Side-chain changes in an antibody Fv modelled against ribosomal protein L17

The target is the 50S ribosomal protein L17 from Saganbacteria. The site is a largely helical surface, rich in lysine and arginine, with adjoining loops and the end of a strand. Nothing here rests on measurement: every structure and every effect on binding is a prediction.

Target sequence: MRHKRKLKKLGRPTDQRLALLRDGVLALIKYGKIKTTVTRAKEIRKMAEKLLTLGKKGTVASRREAYKKLGDRDSVGKLFEIASRFAERNGGFTRQTKIGVRRGDAVAIASIEFVD

Starting Fv: VH: DVQLQESGPSLVKPSQTLSLTCSVTGDARIIGYWSWIRKFPGNRLEYMGYVSQSGRARYNPSLKSRISITRDTSKNQYYLDLNSVTTEDTATYYCANGGFDYWGQGTLVTVSA VL: DIVLTQSPATLSVTPGNSVSLSCRASQSINFLLHWYQQKSHESPRLLIKYTDERESGIPSRFSGSGSGTDFTLSINSVETEDFGMYFCQQVKNGPYTFGGGTKLEIK

In silico complex, binder last:
């Protein structure tokens, strides 16, 4: 129970949405592939693509900006590692694939992953 | 956490193919760019190349005509093949993950008649 | 290929003293440099990633600095367990080359 700690309470829908997007991008960086709703996948992909463009710059300023968006130094490091693999590509770093619908509410589910 | 282990022959004859396996255990869901690195006698490290999660490989140009790095994701195994070896390929061979924070223990391969 | 030149090749130090190890890149690698320790018969151990981020479990007497082409690994108050080889590695562009190493030995 890590708990007693001071989890930041999300106070408004915008804050909650940003935290969910960050968590999705962090999972994508860690695992290279995630499953989520099509709507969330579009937003996660947008943020991930911008972050990878920062990572390709590889400057101290881009490192600081990436940290500002991700909030985690290890994840920023992994972002820059992944970005080094895209030296010859400008954009299009991720692929989204619709993989079905969720039972219960029939929400469209997609996979998002880094391209090669 | 992941753990890496190299395996394969410790002695290879000149002109043969050196074939090694890297076995990965632990959290296999972590994104894997899996690299091979070797250390020559005299403490020189050489980055050999990597294979990506999708199976695409990138090689050090100095080895390009002789090297193949492949994978079997169902076994979490990653393979190095180095063709036409000479005594100059005698080294300790390591596998490592993309972040280089996890390394295998290394396996010494001697190339000798 | 990006060439990394480490100096000195050998560094003799009395335990308790502080040292600095140099790594210089043939072209800018921004902050994209790792430092490793390797003791005899062991695998390389990541010490510092991305110039200045100490890896988990690494003692605070190890620190890194630099940017662009010039990088330094500092060891404050060297302990007997610190003797061995030290390598830098650039991770800006493949192939992800290593420096030639610095041997840290007891004086």
């Amino acid at each position: 129970m890590r708990h007693k700690r001071k989890l930041k309470k999300l106070g408004r829908p915008t804050d909650q949405r940003l935290a969910l997007l960050r968590d999705g991008v962090l999972a994508l960086i860690k695992y290279g592939k995630i499953k989520t709703t099509v709507t969330r996948a579009k937003e996660i992909r947008k943020m991930a693509e911008k972050l990878l463009t920062l990572g390709k710059k590889g400057t101290v300023a881009s490192r600081r900006e990436a940290y500002k968006k991700l909030g985690d130094r290890d994840s920023v490091g992994k972002l820059f590692e992944i970005a080094s693999r895209f030296a010859e590509r400008n954009g299009g770093f991720t692929r989204q694939t619709k993989i079905g619908v969720r039972r219960g509410d029939a929400v469209a589910i997609a996979s998002i992953e880094f391209v090669d | 956490d992941v753990q890496l282990q190299e395996s394969g022959p410790s002695l290879v004859k000149p002109s043969q193919t050196l074939s090694l396996t890297c076995s990965v255990t632990g959290d296999a869901r972590i994104i894997g760019y899996w690299s091979w690195i070797r250390k020559f006698p005299g403490n020189r490290l050489e980055y050999m190349g990597y294979v990506s999660q999708s199976g695409r490989a990138r090689y050090n140009p100095s080895l390009k005509s002789r090297i193949s790095i492949t994978r079997d994701t169902s076994k979490n195994q990653y393979y190095l093949d180095l063709n036409s070896v000479t005594t100059e390929d005698t080294a300790t061979y390591y596998c490592a993950n993309g972040g280089f924070d996890y390394w295998g223990q290394g396996t010494l391969v001697t190339v000798s008649a | 290929d990006i060439v990394l030149t480490q100096s000195p090749a050998t560094l003799s130090v009395t335990p308790g003293n502080s040292v600095s190890l140099s790594c210089r890149a043939s072209q800018s690698i921004n902050f994209l440099l790792h430092w490793y320790q390797q003791k005899s018969h062991e695998s390389p151990r990541l010490l510092i990633k991305y110039t200045d981020e100490r890896e988990s479990g690494i003692p605070s007497r190890f620190s890194g600095s630099g940017s662009g082409t010039d990088f330094t690994l500092s060891i404050n108050s060297v302990e007997t367990e610190d003797f061995g080889m030290y390598f830098c590695q650039q991770v800006k562009n493949g192939p992800y080359t290593f420096g030639g190493g610095t041997k840290l030995e007891i004086k």

Residues are numbered sequentially along each chain, not by an antibody convention. Initially, the heavy chain meets target K30–G32, E81, R85, F114 and D116, while the light chain meets target K57–T59, R63 and the helix from R73 to R85. Each mutant is made from, and compared with, the template, meaning the best design so far.

Mutant 1. Heavy-chain D101E, in CDR-H3, is predicted to leave binding about the same. The aspartate has no steady target contact, whereas the longer glutamate forms a salt bridge with target K78. It also approaches the like-charged target D74, and some CDR-L1 contacts with target K57–T59 disappear, so gains and losses may cancel. The template is unchanged.

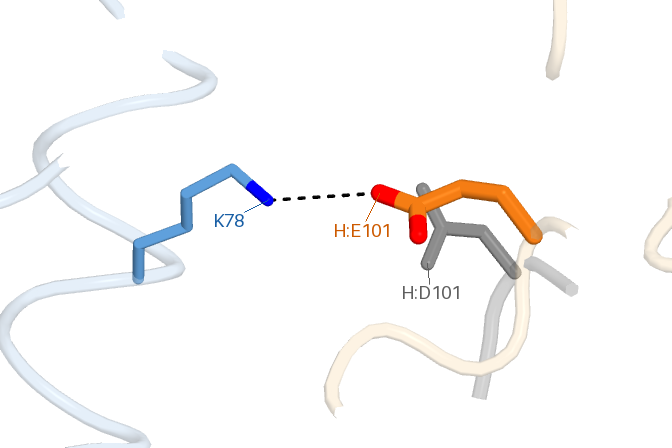
Heavy-chain D101E beside target K78, with the old side chain in gray, the new one in orange and target residues in blue. The close-ups each come from a single predicted structure, whose polar contacts are dashed; only those that persist from model to model count as bonds in the text.

Mutant 2. Light-chain F31L, in CDR-L1, is predicted to weaken binding greatly. The phenylalanine lies against target G58, T59, R63 and F80; with leucine, the complex cannot be placed reliably. Leucine is also hydrophobic but is smaller and lacks a flat ring, suggesting that shape matters here as well as nonpolar character. The change is dropped.

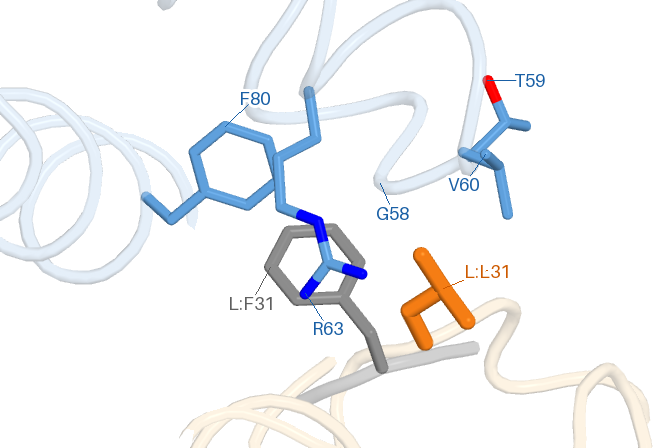
Light-chain F31L with target G58, T59, V60, R63 and F80.

Mutant 3. With heavy-chain R29K and light-chain N30Q, the Fv is predicted to bind more weakly. In CDR-H1, lysine rests against target Y31 as arginine did. In CDR-L1, glutamine keeps the asparagine's hydrogen bond to the target K57 backbone and its packing against G58, but loses the bond to the G58 backbone and the contact with T59. The longer amide may fit this loop less well, although the two changes cannot be separated. Neither is kept.

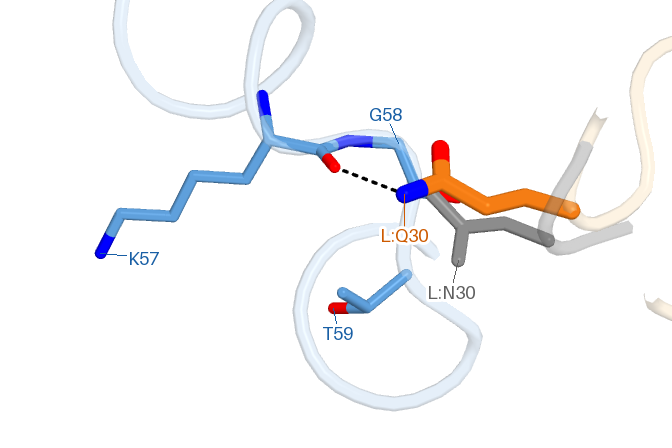
Light-chain N30Q with target K57, G58 and T59.

Mutant 4. Heavy-chain Y50K and G99E together are predicted to impair binding severely. In the template, the CDR-H2 tyrosine lies against target R85, and the CDR-H3 glycine backbone hydrogen-bonds to target E81. The mutant yields no dependable arrangement. Each change would put a charge near a target residue of the same sign, so repulsion at either place is plausible. The template stands.

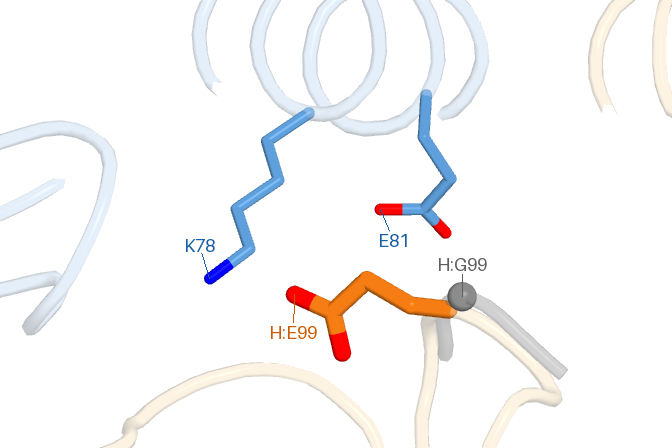
Heavy-chain G99E with target K78 and E81.

Mutant 5. The mutant carrying heavy-chain I30M and light-chain F31Y is predicted to bind much more weakly. The CDR-H1 isoleucine originally contacts target K30, but the new complex is too uncertain for contacts to be assigned. Tyrosine preserves the ring at light-chain 31 and adds a hydroxyl, which may be hard to accommodate near target R63 and F80; the methionine could also contribute. Both are discarded.

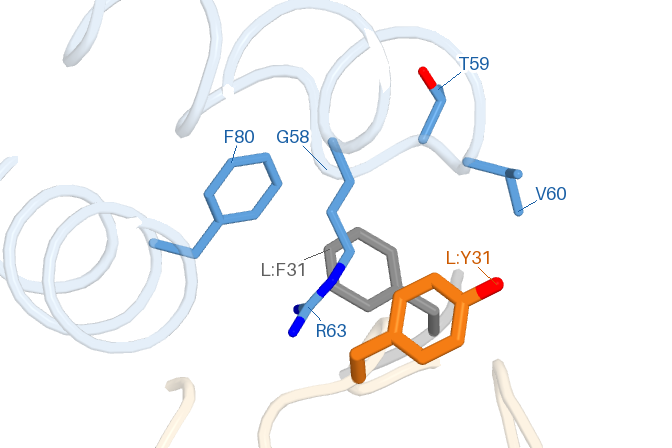
Light-chain F31Y with target G58, T59, V60, R63 and F80.

Mutant 6. Combining heavy-chain S52D with light-chain F31H is predicted to weaken binding sharply. No trustworthy placement emerges. The CDR-H2 serine hydrogen-bonds to target D116, which an aspartate would tend to repel, and histidine offers target F80 a smaller, more polar ring than phenylalanine does. Either could account for the loss, and the template is retained.

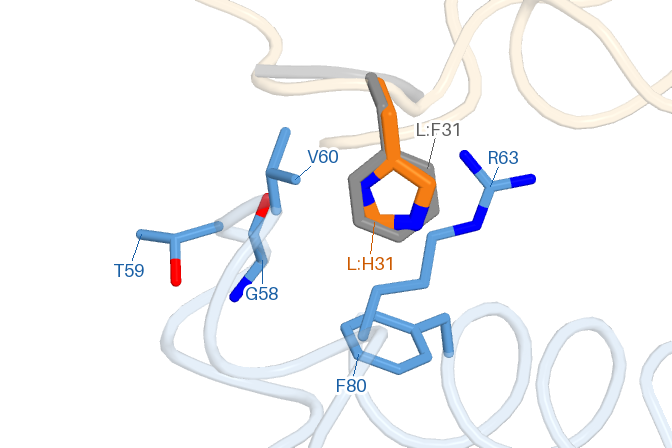
Light-chain F31H, laid onto the earlier design's pose, with target G58, T59, V60, R63 and F80.

Mutant 7. Light-chain N30G is predicted to improve binding. Glycine gives up the hydrogen bonds to the target K57 and G58 backbone and only grazes G58, while heavy-chain R29 loses contact with target Y31. The contacts do not explain the gain. Glycine may let CDR-L1 adopt a more comfortable conformation than either amide side chain allows. This mutant becomes the template.

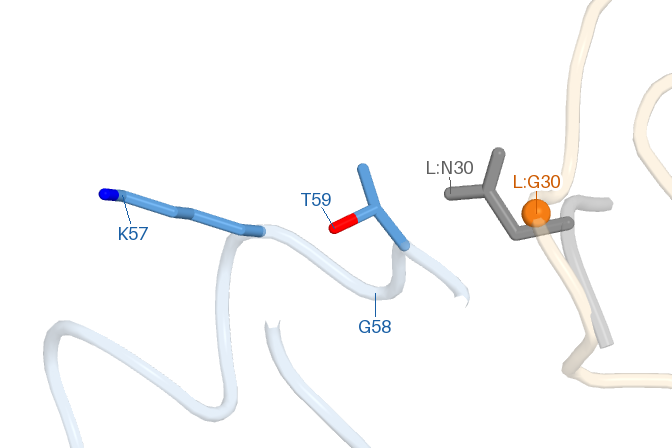
Light-chain N30G with target K57, G58 and T59.

Mutant 8. Heavy-chain S52L and light-chain E53I are jointly predicted to strengthen binding. Leucine trades the serine's hydrogen bond to target D116 for packing against R85 and D116. In CDR-L2, isoleucine gives up the glutamate's salt bridge and packing with target R63 but stays against R73. Light-chain D52 gains a salt bridge with target R73, and heavy-chain Y33 and light-chain Y50 gain hydrogen bonds to target E81, though light-chain F31 leaves target T59. Covering the nonpolar stems of the arginines may help, but this pair does not reveal each change's share. Both enter the template.

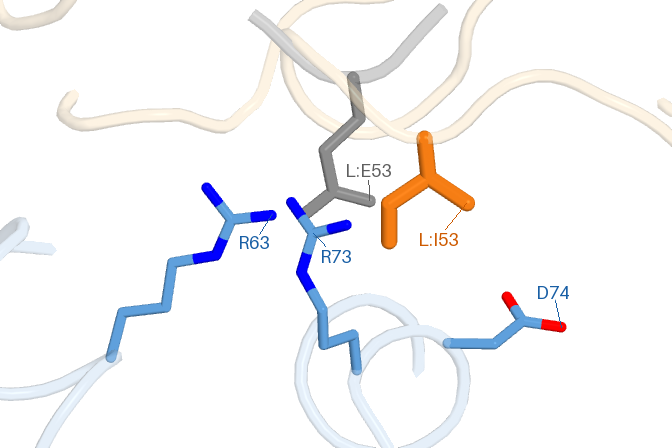
Light-chain E53I with target R63, R73 and D74.

Mutant 9. With heavy-chain G32Y and G98F, the Fv is predicted to bind more tightly. The CDR-H1 glycine has no steady target contact, and the CDR-H3 glycine only brushes target E81. The new tyrosine hydrogen-bonds to the target I29 backbone and lies against target Y31, G32 and F114, while the phenylalanine covers target K78, E81 and I82. Heavy-chain I30 and F100 and light-chain Y50 also gain contacts. The rings probably fill space that the glycines left empty, and both are carried forward.

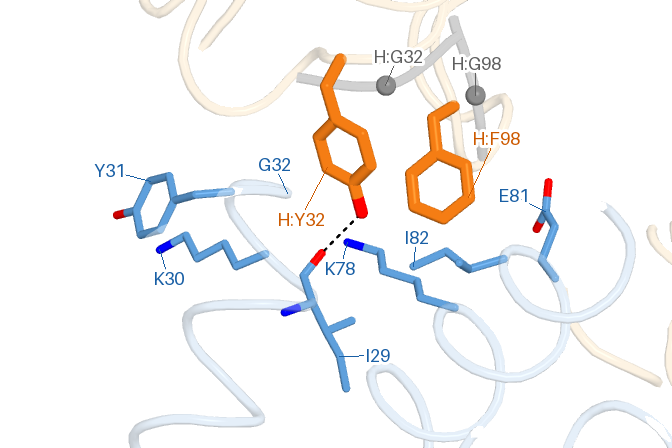
Heavy-chain G32Y and G98F with target I29, K30, Y31, G32, K78, E81 and I82.

Mutant 10. Heavy-chain R29W plus L52K is predicted to impair binding. Tryptophan contacts target Y31, as the template's arginine does. Lysine loses the leucine's packing against target R85 and only skims V115 and D116, forming no salt bridge. Heavy-chain Y50 also leaves target R85, heavy-chain F100 leaves E81, and light-chain Y96 exchanges its hydrogen bond to S84 for packing against R85. A positive charge may sit poorly beside that arginine, though the tryptophan cannot be excluded as a cause. The template is unchanged.

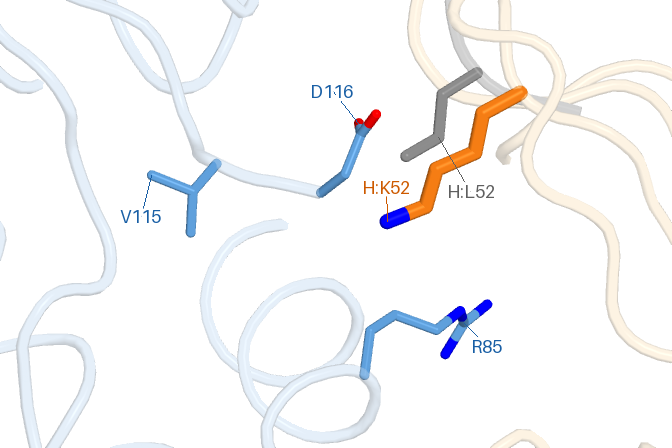
Heavy-chain L52K with target R85, V115 and D116.

Mutant 11. Light-chain I53E, which restores the starting residue, is predicted to weaken binding. Glutamate keeps the packing against target R73 and forms salt bridges with R63 and R73, but it lies near target D74, and heavy-chain Y32 loses its bond to the target I29 backbone. Repulsion and the cost of stripping water from the carboxylate may outweigh the salt bridges. This single change supports the value of isoleucine itself, which remains in the template.

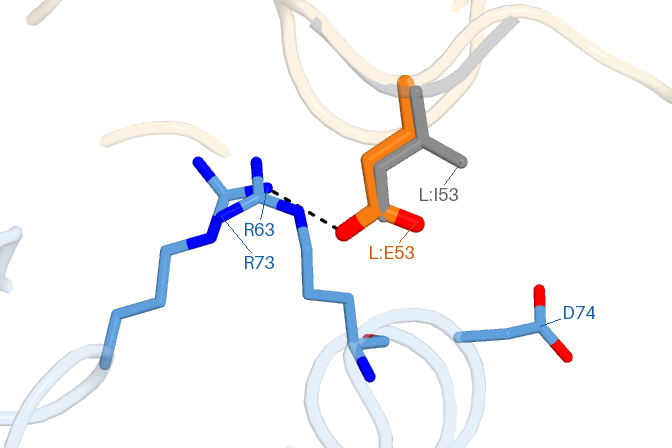
Light-chain I53E with target R63, R73 and D74.

Mutant 12. The Fv bearing heavy-chain I30V and F98K is predicted to bind more weakly. Valine preserves the isoleucine's contact with target Y31. Lysine forms a salt bridge with target E81 and still meets I82, but loses the ring's packing against K78 and E81. Heavy-chain Y32 loses its hydrogen bond to target I29, and heavy-chain Y50 and F100 lose packing. A charge pair may be a poor substitute for the ring's broad surface, although the valine is not tested separately. Neither change is adopted.

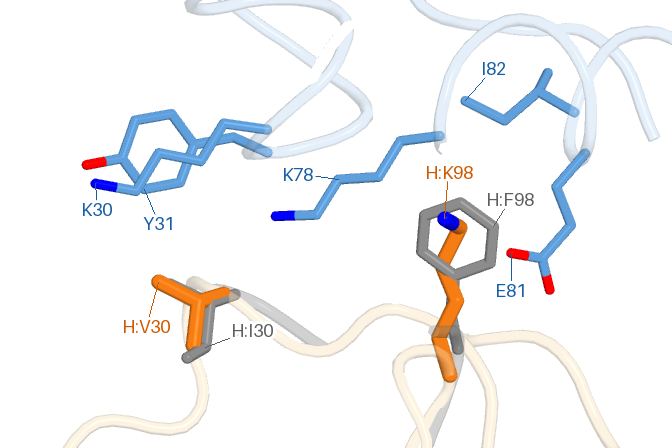
Heavy-chain F98K and I30V with target K30, Y31, K78, E81 and I82.

Mutant 13. Heavy-chain W34L and S54R are predicted to have little net effect on binding. Neither residue at position 34, in CDR-H1, makes steady target contact. In CDR-H2, arginine replaces the serine's hydrogen bond to target D116 with packing and forms a salt bridge with E113, but comes close to the like-charged R95. Heavy-chain Y32 gains a bond to the target L28 backbone, while some packing against target Y31 and E81 is lost. These effects may offset one another, and the template stands.

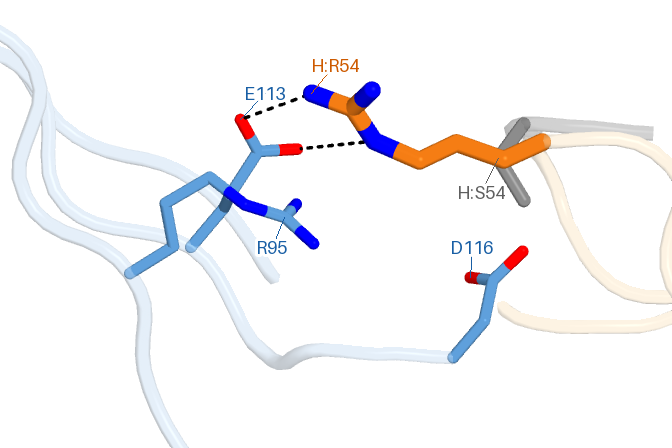
Heavy-chain S54R with target R95, E113 and D116.

Mutant 14. For heavy-chain Y32S with Y50M, predicted binding stays about level. Neither replacement holds a steady contact, so the tyrosines' interactions with target I29, Y31, G32, F114 and R85 are gone. Heavy-chain I31, however, now packs against target Y31 and G32 and makes a backbone hydrogen bond with K30, as in the starting design. CDR-H1 thus seems to have an alternative way to cover this patch, and neither tyrosine appears indispensable. The changes are not kept.

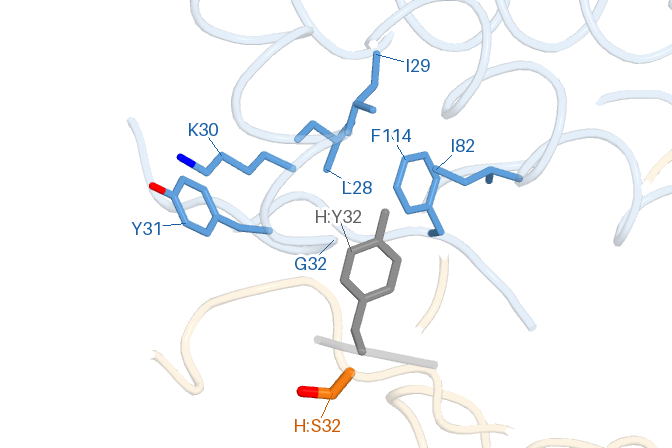
Heavy-chain Y32S with target L28, I29, K30, Y31, G32, I82 and F114.

Mutant 15. Heavy-chain F100W and light-chain Y50F are predicted to leave binding essentially unaltered. In CDR-H3, tryptophan hydrogen-bonds to target E81, against which the phenylalanine packed. In CDR-L2, removing the hydroxyl costs the hydrogen bonds to target E81 and the K78 backbone, along with packing against E81. The backbone bond to target R63 and packing against G77 and K78 persist. One hydrogen-bond donor may simply stand in for another at target E81. The template is retained.

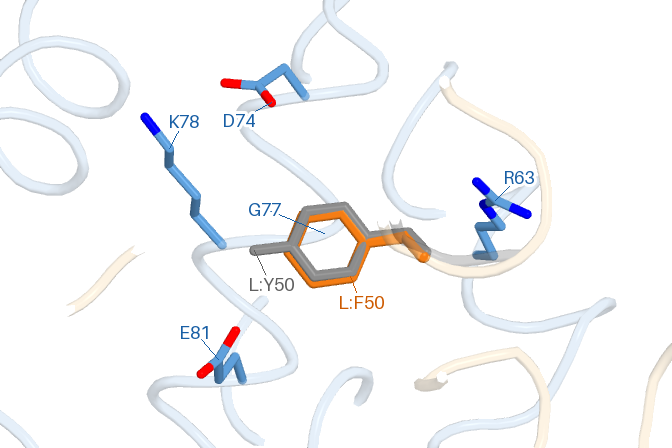
Light-chain Y50F with target R63, D74, G77, K78 and E81.

Mutant 16. Heavy-chain S54T together with light-chain F31E is predicted to impair binding greatly. Threonine loses the hydrogen bond to target D116 and only brushes R95 and E113. Glutamate packs against target R63 and forms a salt bridge with it, but abandons F80. Heavy-chain Y32 shifts from target I29 and Y31 to R85. The changes are not separated, but the result matches every other replacement of light-chain F31, suggesting that charge pairing cannot replace this ring. Both are dropped.

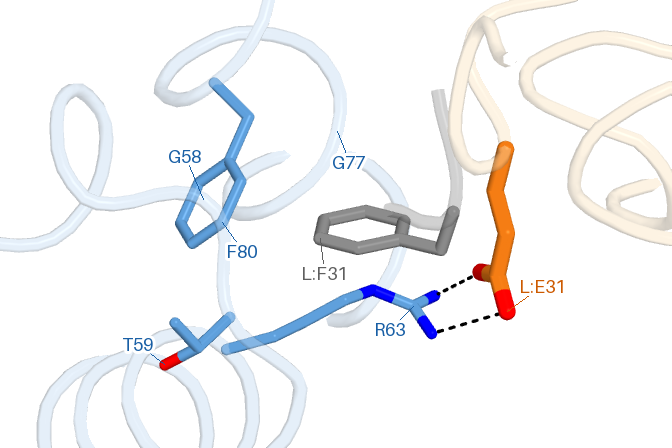
Light-chain F31E with target G58, T59, R63, G77 and F80.

The best design overall is mutant 9, which carries heavy-chain G32Y, S52L and G98F and light-chain N30G and E53I. It is predicted to bind much more tightly than the starting Fv, and its interface is modelled with confidence.

Final Fv: VH: DVQLQESGPSLVKPSQTLSLTCSVTGDARIIYYWSWIRKFPGNRLEYMGYVLQSGRARYNPSLKSRISITRDTSKNQYYLDLNSVTTEDTATYYCANFGFDYWGQGTLVTVSA VL: DIVLTQSPATLSVTPGNSVSLSCRASQSIGFLLHWYQQKSHESPRLLIKYTDIRESGIPSRFSGSGSGTDFTLSINSVETEDFGMYFCQQVKNGPYTFGGGTKLEIK

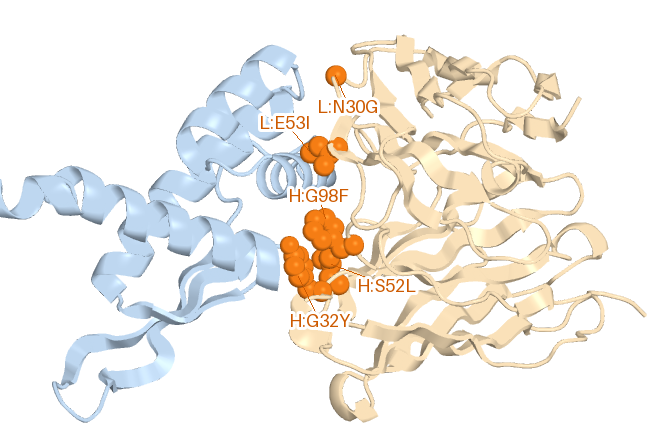
The whole final complex, with the target in pale blue, the binder in pale orange and side chains that differ from the start as orange spheres.

Despite the many charges on this site, the predictions favor well-fitted nonpolar side chains. The clearest preference is for phenylalanine at light-chain 31, against target R63 and F80. Single changes also favor glycine over asparagine at light-chain 30, and isoleucine over glutamate at light-chain 53, beside target R73. Paired changes point, less directly, to phenylalanine at heavy-chain 98 over target K78, E81 and I82, and leucine at heavy-chain 52 against target R85 and D116. The patch around target Y31 and G32 appears to accept either heavy-chain Y32 or I31.

Polar contacts surround this packing in the final model: light-chain D52 pairs with target R63 and R73, light-chain K49 with D74, and hydrogen bonds join light-chain Y50 to E81, light-chain Y96 to S84 and heavy-chain S54 to D116. The predictions argue against replacing light-chain F31, against trading nonpolar packing for a salt bridge, and against placing like charges near target D74, E81, R85 or D116.